Substitutions in a minibinder against the probable cyclase OtaY

The target was the probable cyclase OtaY from Aspergillus niger.

Target sequence: MDLKSRAETFLTTIVNRRETASIEHYLHPDAQFKHNDLPSMSTAELLAFWPQVLDESPDFRVQILATIAEGLRVWVYSRVEGRLGKGVMDDVHMLEFDGNGLLIRSRGIQREVVEEMEK

Starting minibinder sequence: SPGVDYFEPRRLAFLYIVRNPGASDDEFFDAVYAIVREAVDDRDEARRIARYVADATLFHLRRQARERQ

The predicted pose of the binder on its target:
Amino acid sequence: MDLKSRAETFLTTIVNRRETASIEHYLHPDAQFKHNDLPSMSTAELLAFWPQVLDESPDFRVQILATIAEGLRVWVYSRVEGRLGKGVMDDVHMLEFDGNGLLIRSRGIQREVVEEMEK
Amino acid sequence: SPGVDYFEPRRLAFLYIVRNPGASDDEFFDAVYAIVREAVDDRDEARRIARYVADATLFHLRRQARERQ
């Protein structure tokens, strides 16, 4: 499986399939996960936090729109829906892998897409 | 409430408590309230949201601790 497919599978597994425990094997134990301007989470912190996200957002869903890879880095552009208190969002995740295919760093940038007719 | 984003307050609250495990429940609530007030002007609404976020954070952490047992 190439890194583009690996990155897409990671994102859809933890969001669409809601399987946090099944992805632990793919994560470097020292990884850092950053969201917007918030402090990074470690692997252990992310795995402990993510079930709360899923429980509070039962309709949370990601749709992959585009994926670009260069070396060990993959950028995934997606559409995000179902976050509690949020409309549709644009999301870009940069996922960086080590030489063994373990995720060692990510940066997610999300913002709400506010369309004029949604009023 | 429309427009209130609970994801970021929950992420910040989670990080606060796991990195400050000695914080009392009152200290934790005060930290969460401060986080929520950055996005919510109405004090009563901010207090309700902070109570919800703080309680939900503790509930999930305590559930996970029992499951690890």

Nothing was tested at the bench: all structures and effects on binding are a model's predictions.

The first candidate, Val4Gln/Thr57Trp/Gln64Val, was predicted to be about neutral relative to the starting design. Originally, binder Gln64 hydrogen-bonded to the backbone of target Ala48, while binder Val4 and Thr57 only grazed the surface. The substituted binder sat differently, with Trp57 against target Tyr77, Asp90, Val92, Ile109 and Arg111, and Val64 against target Trp75, Arg107 and Ile109. The added hydrophobic surface on the binder's third helix may have suited this other patch, but it brought no advantage, and the starting design remained the running best.

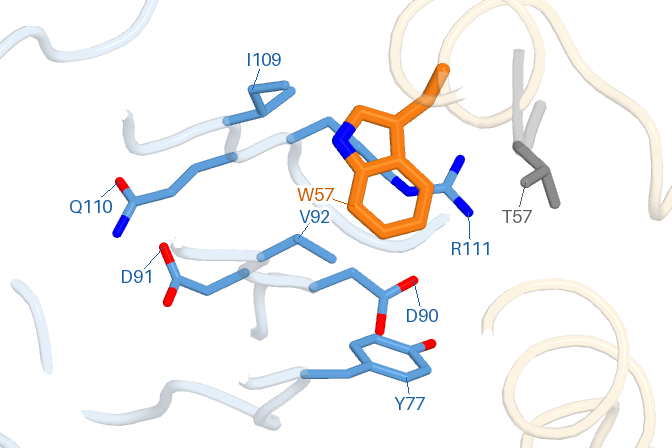
Thr57Trp near target Tyr77, Val92, Ile109 and Arg111, with the old binder laid onto the new pose, the old side chain in gray, the new one in orange and target residues in blue. Each close-up shows one of several predicted models, with close polar atoms joined by dashes; only those that persist from model to model count as bonds in the text.

Arg11Tyr/Ala56Val was strongly disfavored by the calculation. Arg11, on the binder's first helix, had hydrogen-bonded to the backbone of target Phe33 and lain against target His35, Leu38, Met41 and Phe49. Ala56, on the third helix, had made only glancing contact. The model could not place the altered binder reliably, so there were no trustworthy new contacts to explain the result.

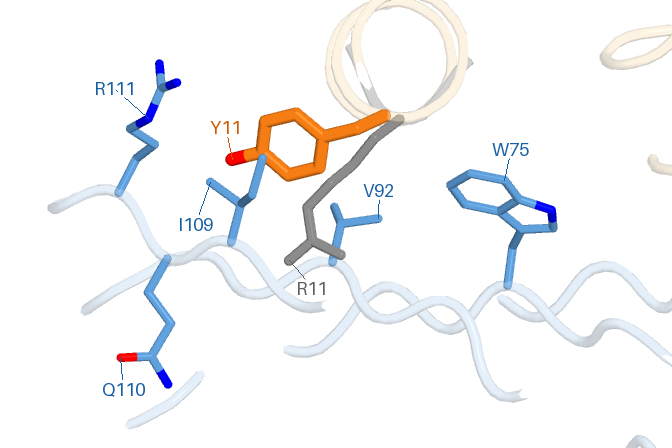
Arg11Tyr with target Trp75, Val92, Ile109 and Arg111, the old binder superimposed on the new pose.

With Gly3Asp/Arg10Glu/Phe59Arg, the design was far less likely to bind, by the model, and its position was uncertain. Binder Gly3 and Phe59 had contributed little contact, whereas Arg10, on the first helix, had rested on target Phe49 and Gln52 and formed a salt bridge with target Glu56. Reversing its charge would turn that attraction into repulsion, a plausible cause, although the other substitutions may have contributed.

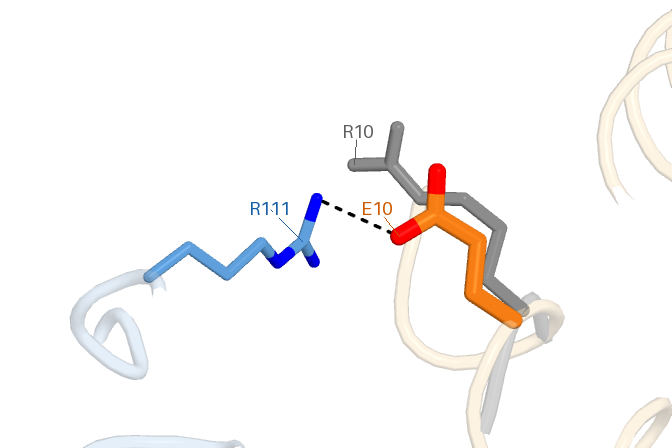
Arg10Glu and target Arg111, with the old binder overlaid on the new pose.

Phe7Ser/Glu8Leu/Arg11Ile was predicted to weaken binding greatly. On the first helix, binder Phe7 had nestled among target His35, Phe49, Trp50, Val53 and Arg83, and binder Glu8 had hydrogen-bonded to target Asn36. Serine cannot fill the space of an aromatic ring, and leucine and isoleucine side chains cannot form hydrogen bonds. Any of these losses might explain why no dependable complex emerged.

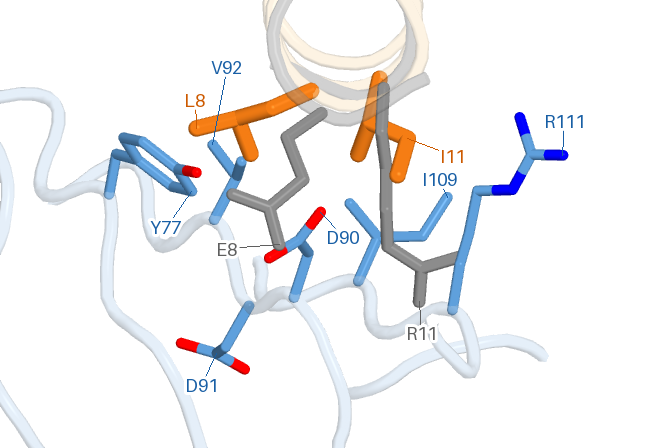
Arg11Ile and Glu8Leu near target Tyr77, Asp90, Val92 and Arg111, with the old binder laid onto the new pose.

The modelled interaction also became much weaker with Leu15Met/Arg19Tyr. Farther along the first helix, binder Leu15 had covered target Pro39 and Met41, while binder Arg19 had paired with target Glu45 and hydrogen-bonded to the backbone of target Ser40. The candidate had no well-defined placement. Tyrosine's lack of a positive charge offered a likely reason, but its effect could not be separated from that of methionine.

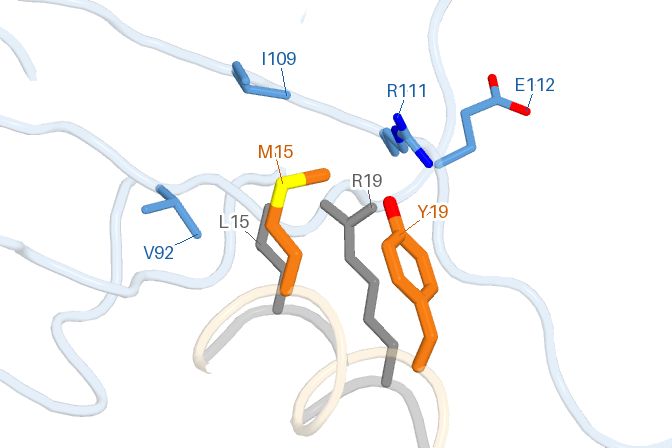
Leu15Met and Arg19Tyr with target Val92, Ile109, Arg111 and Glu112, the old binder superimposed on the new pose.

Val18Thr was strongly favored by the calculation and became the running best. This first-helix position only brushed target Glu45, both before and after the substitution. Threonine resembles valine in shape but replaces a methyl group with a hydroxyl, which may be more comfortable beside a carboxylate at the edge of an interface. The contacts themselves did not explain so large a gain.

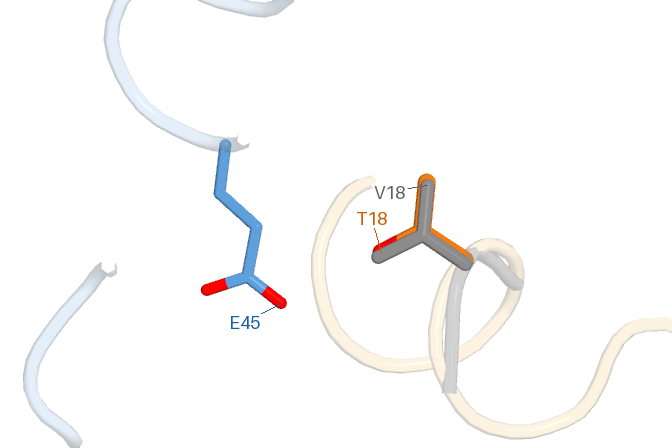
Val18Thr beside target Glu45.

Arg11Tyr/Ala56Val, now made in the Thr18 background, was predicted to strengthen binding. Binder Tyr11 gave up arginine's hydrogen bond to target Phe33, formed one to the backbone of target Pro39, and lay against target Leu38, Pro39, Met41 and Phe49. An aromatic ring with a polar tip seemed well matched to this largely hydrophobic patch. Binder Val56 also pressed on target Glu56, which alanine had scarcely reached, so either substitution could have helped. Both were carried forward. The same pair had been strongly disfavored with Val18 present, a reminder that a predicted effect can depend on the surrounding sequence.

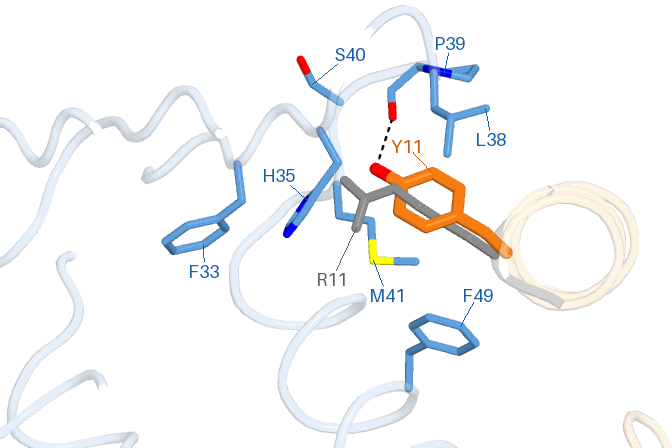
Arg11Tyr among target Phe33, His35, Leu38, Pro39, Met41 and Phe49.

Tyr11Asp/Arg19Lys was predicted to be highly deleterious relative to the new running best, and the model found no convincing arrangement for it. Aspartate removed the binder's ring from target Leu38, Pro39, Met41 and Phe49 and offered a charge that would be costly to bury there. Lysine retained the charge of binder Arg19, but might bridge target Ser40 and Glu45 less readily than a guanidinium group. Either change could have been responsible.

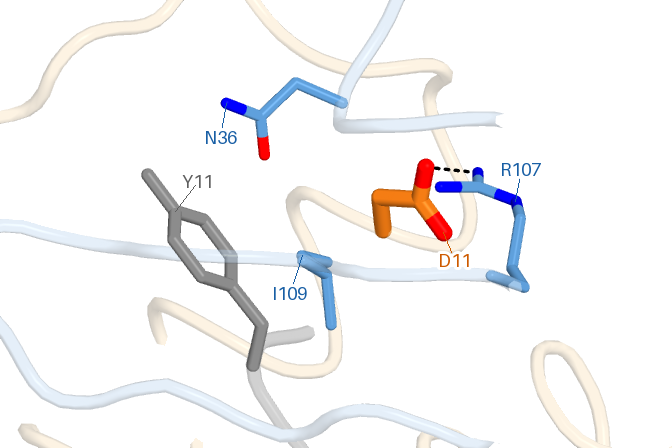
Tyr11Asp with target Asn36, Arg107 and Ile109, the old binder overlaid on the new pose.

The calculation strongly disfavored Phe7Leu/Asp25Glu/Arg48Glu. Binder Leu7 kept phenylalanine's contacts with target Phe49 and Arg83, but touched target Val53 in place of Leu84. Binder positions 25 and 48, on the second and third helices, had no consistent contact with the target in either form. Loss of aromatic packing was therefore the most direct explanation, although the charge reversal at position 48 could have affected the binder itself.

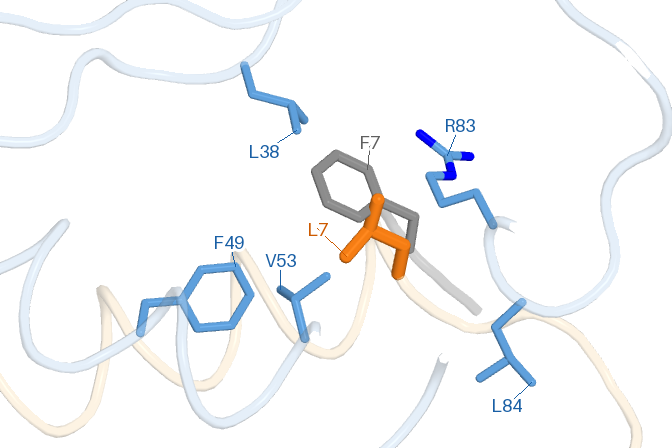
Phe7Leu among target Leu38, Phe49, Val53, Arg83 and Leu84.

Gly3Asp/Arg10Glu probably made the design less likely to bind, by the model, and was not retained. Binder Glu10 preserved a hydrogen bond to target Gln52 but lost arginine's packing against target Phe49 and Leu84. Where there had been a salt bridge to target Glu56, like charges now faced each other. Binder Asp3, in a loop, only skimmed the target, which made position 10 the likelier source of any penalty.

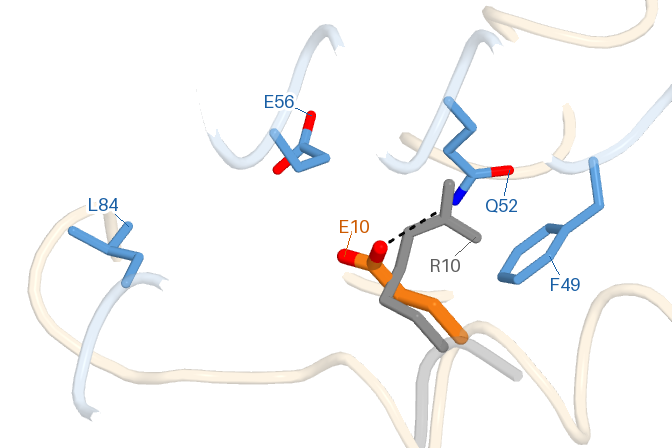
Arg10Glu beside target Phe49, Gln52, Glu56 and Leu84.

His60Gln weakened the modelled interaction. From the third helix, binder His60 had lain against target Gln52, Asp55 and Glu56 and hydrogen-bonded to Glu56. Glutamine kept only the contact with Gln52. The flat, rigid imidazole apparently fitted this polar face of the target helix better than a flexible amide did.

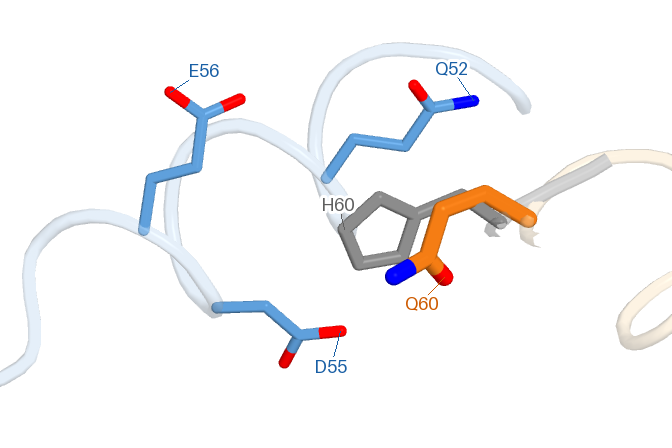
His60Gln opposite target Gln52, Asp55 and Glu56.

Phe7Trp was predicted to be essentially neutral. The larger ring maintained contact with target Phe49, Arg83 and Leu84 and also reached target His35 and Val53. Elsewhere, binder Arg63 lost its salt bridge to target Asp55, perhaps offsetting the extra packing. The site seemed to have room for a larger aromatic group without rewarding it, and the running best kept Phe7.

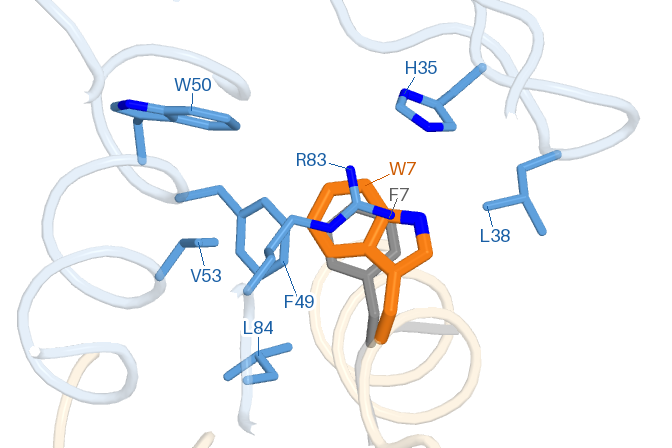
Phe7Trp among target His35, Phe49, Trp50, Val53, Arg83 and Leu84.

Arg19His was predicted to weaken binding sharply, leaving the binder without a reliable placement. Histidine is shorter than arginine and mostly uncharged at neutral pH, so it probably could not maintain the links to target Glu45 and the backbone of target Ser40. Unlike the earlier changes at binder position 19, this one was made alone, and so pointed directly to the arginine's importance in the model.

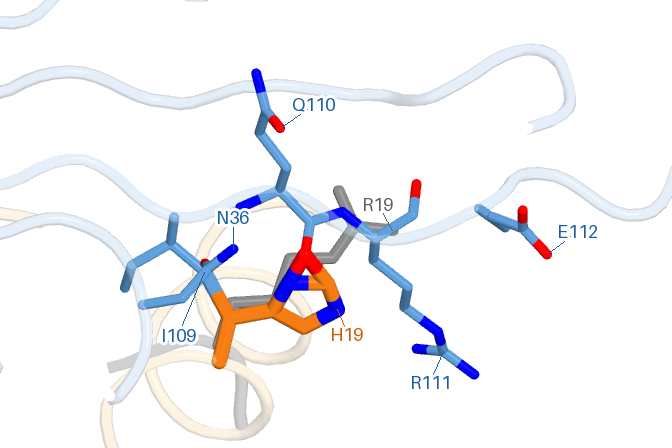
Arg19His with target Asn36, Ile109, Arg111 and Glu112, the old binder laid onto the new pose.

Glu8Ala/Pro9Leu/Ser24Thr was predicted to be beneficial and became the running best. Binder Glu8 had by now been sitting close to the like charge of target Asp37; alanine removed that pairing while still touching target Leu38. Binder positions 9 and 24 made no persistent target contact, though replacing proline may have altered the start of the first helix. Binder Tyr6 gained a hydrogen bond to target Glu56 and contact with target Leu84, while binder Arg10, Val56 and His60 each lost some packing. Relief of repulsion was a reasonable explanation, but no substitution in this set was tested alone.

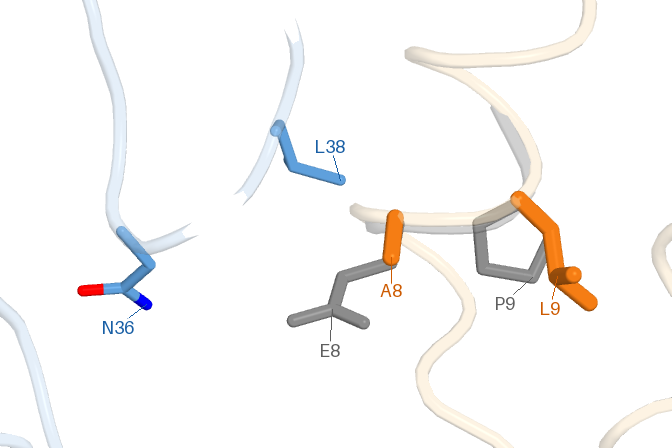
Glu8Ala and Pro9Leu near target Asn36 and Leu38.

The best design overall carried Glu8Ala/Pro9Leu/Arg11Tyr/Val18Thr/Ser24Thr/Ala56Val. The calculation favored it strongly over the starting design and predicted its interface with confidence.

Final sequence: SPGVDYFALRYLAFLYITRNPGATDDEFFDAVYAIVREAVDDRDEARRIARYVADVTLFHLRRQARERQ

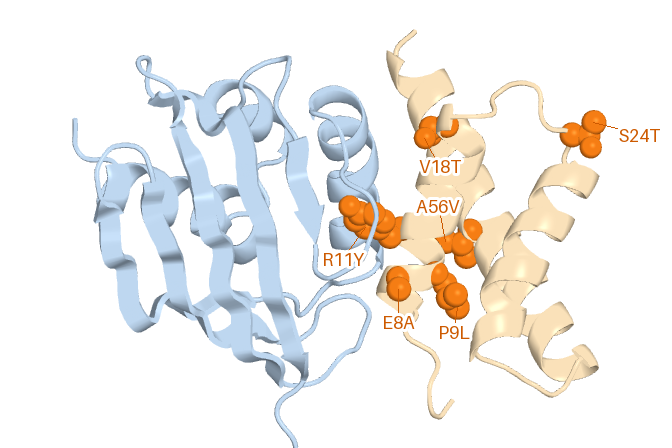
The whole final complex, with the target in pale blue, the binder in pale orange and the side chains that differ from the start as orange spheres.

Taken together, the predictions favored a binder whose first helix laid aromatic and aliphatic side chains across target Leu38, Pro39, Met41 and Phe49. Binder position 7 suited phenylalanine or tryptophan, while Leu12, Phe14 and Leu15 extended the hydrophobic surface. Threonine was preferred to valine at binder position 18, and with it present, Tyr11 was favored in combination with Val56. A small, uncharged residue at binder position 8 was part of another favorable set.

Around that core, the model favored complementary polar groups: binder Arg19 against target Glu45 and Ser40, and binder Arg10 and His60 against target Gln52 and Glu56. Binder Arg63 and Gln64 added links to target Asp55 and Ala48. The changes most clearly to avoid were histidine at binder position 19 and glutamine at 60. On the less direct evidence of combined substitutions, the predictions also argued against a nonaromatic residue at binder position 7 and against acidic side chains at 8, 10 and 11, where they would meet a like charge or a hydrophobic surface.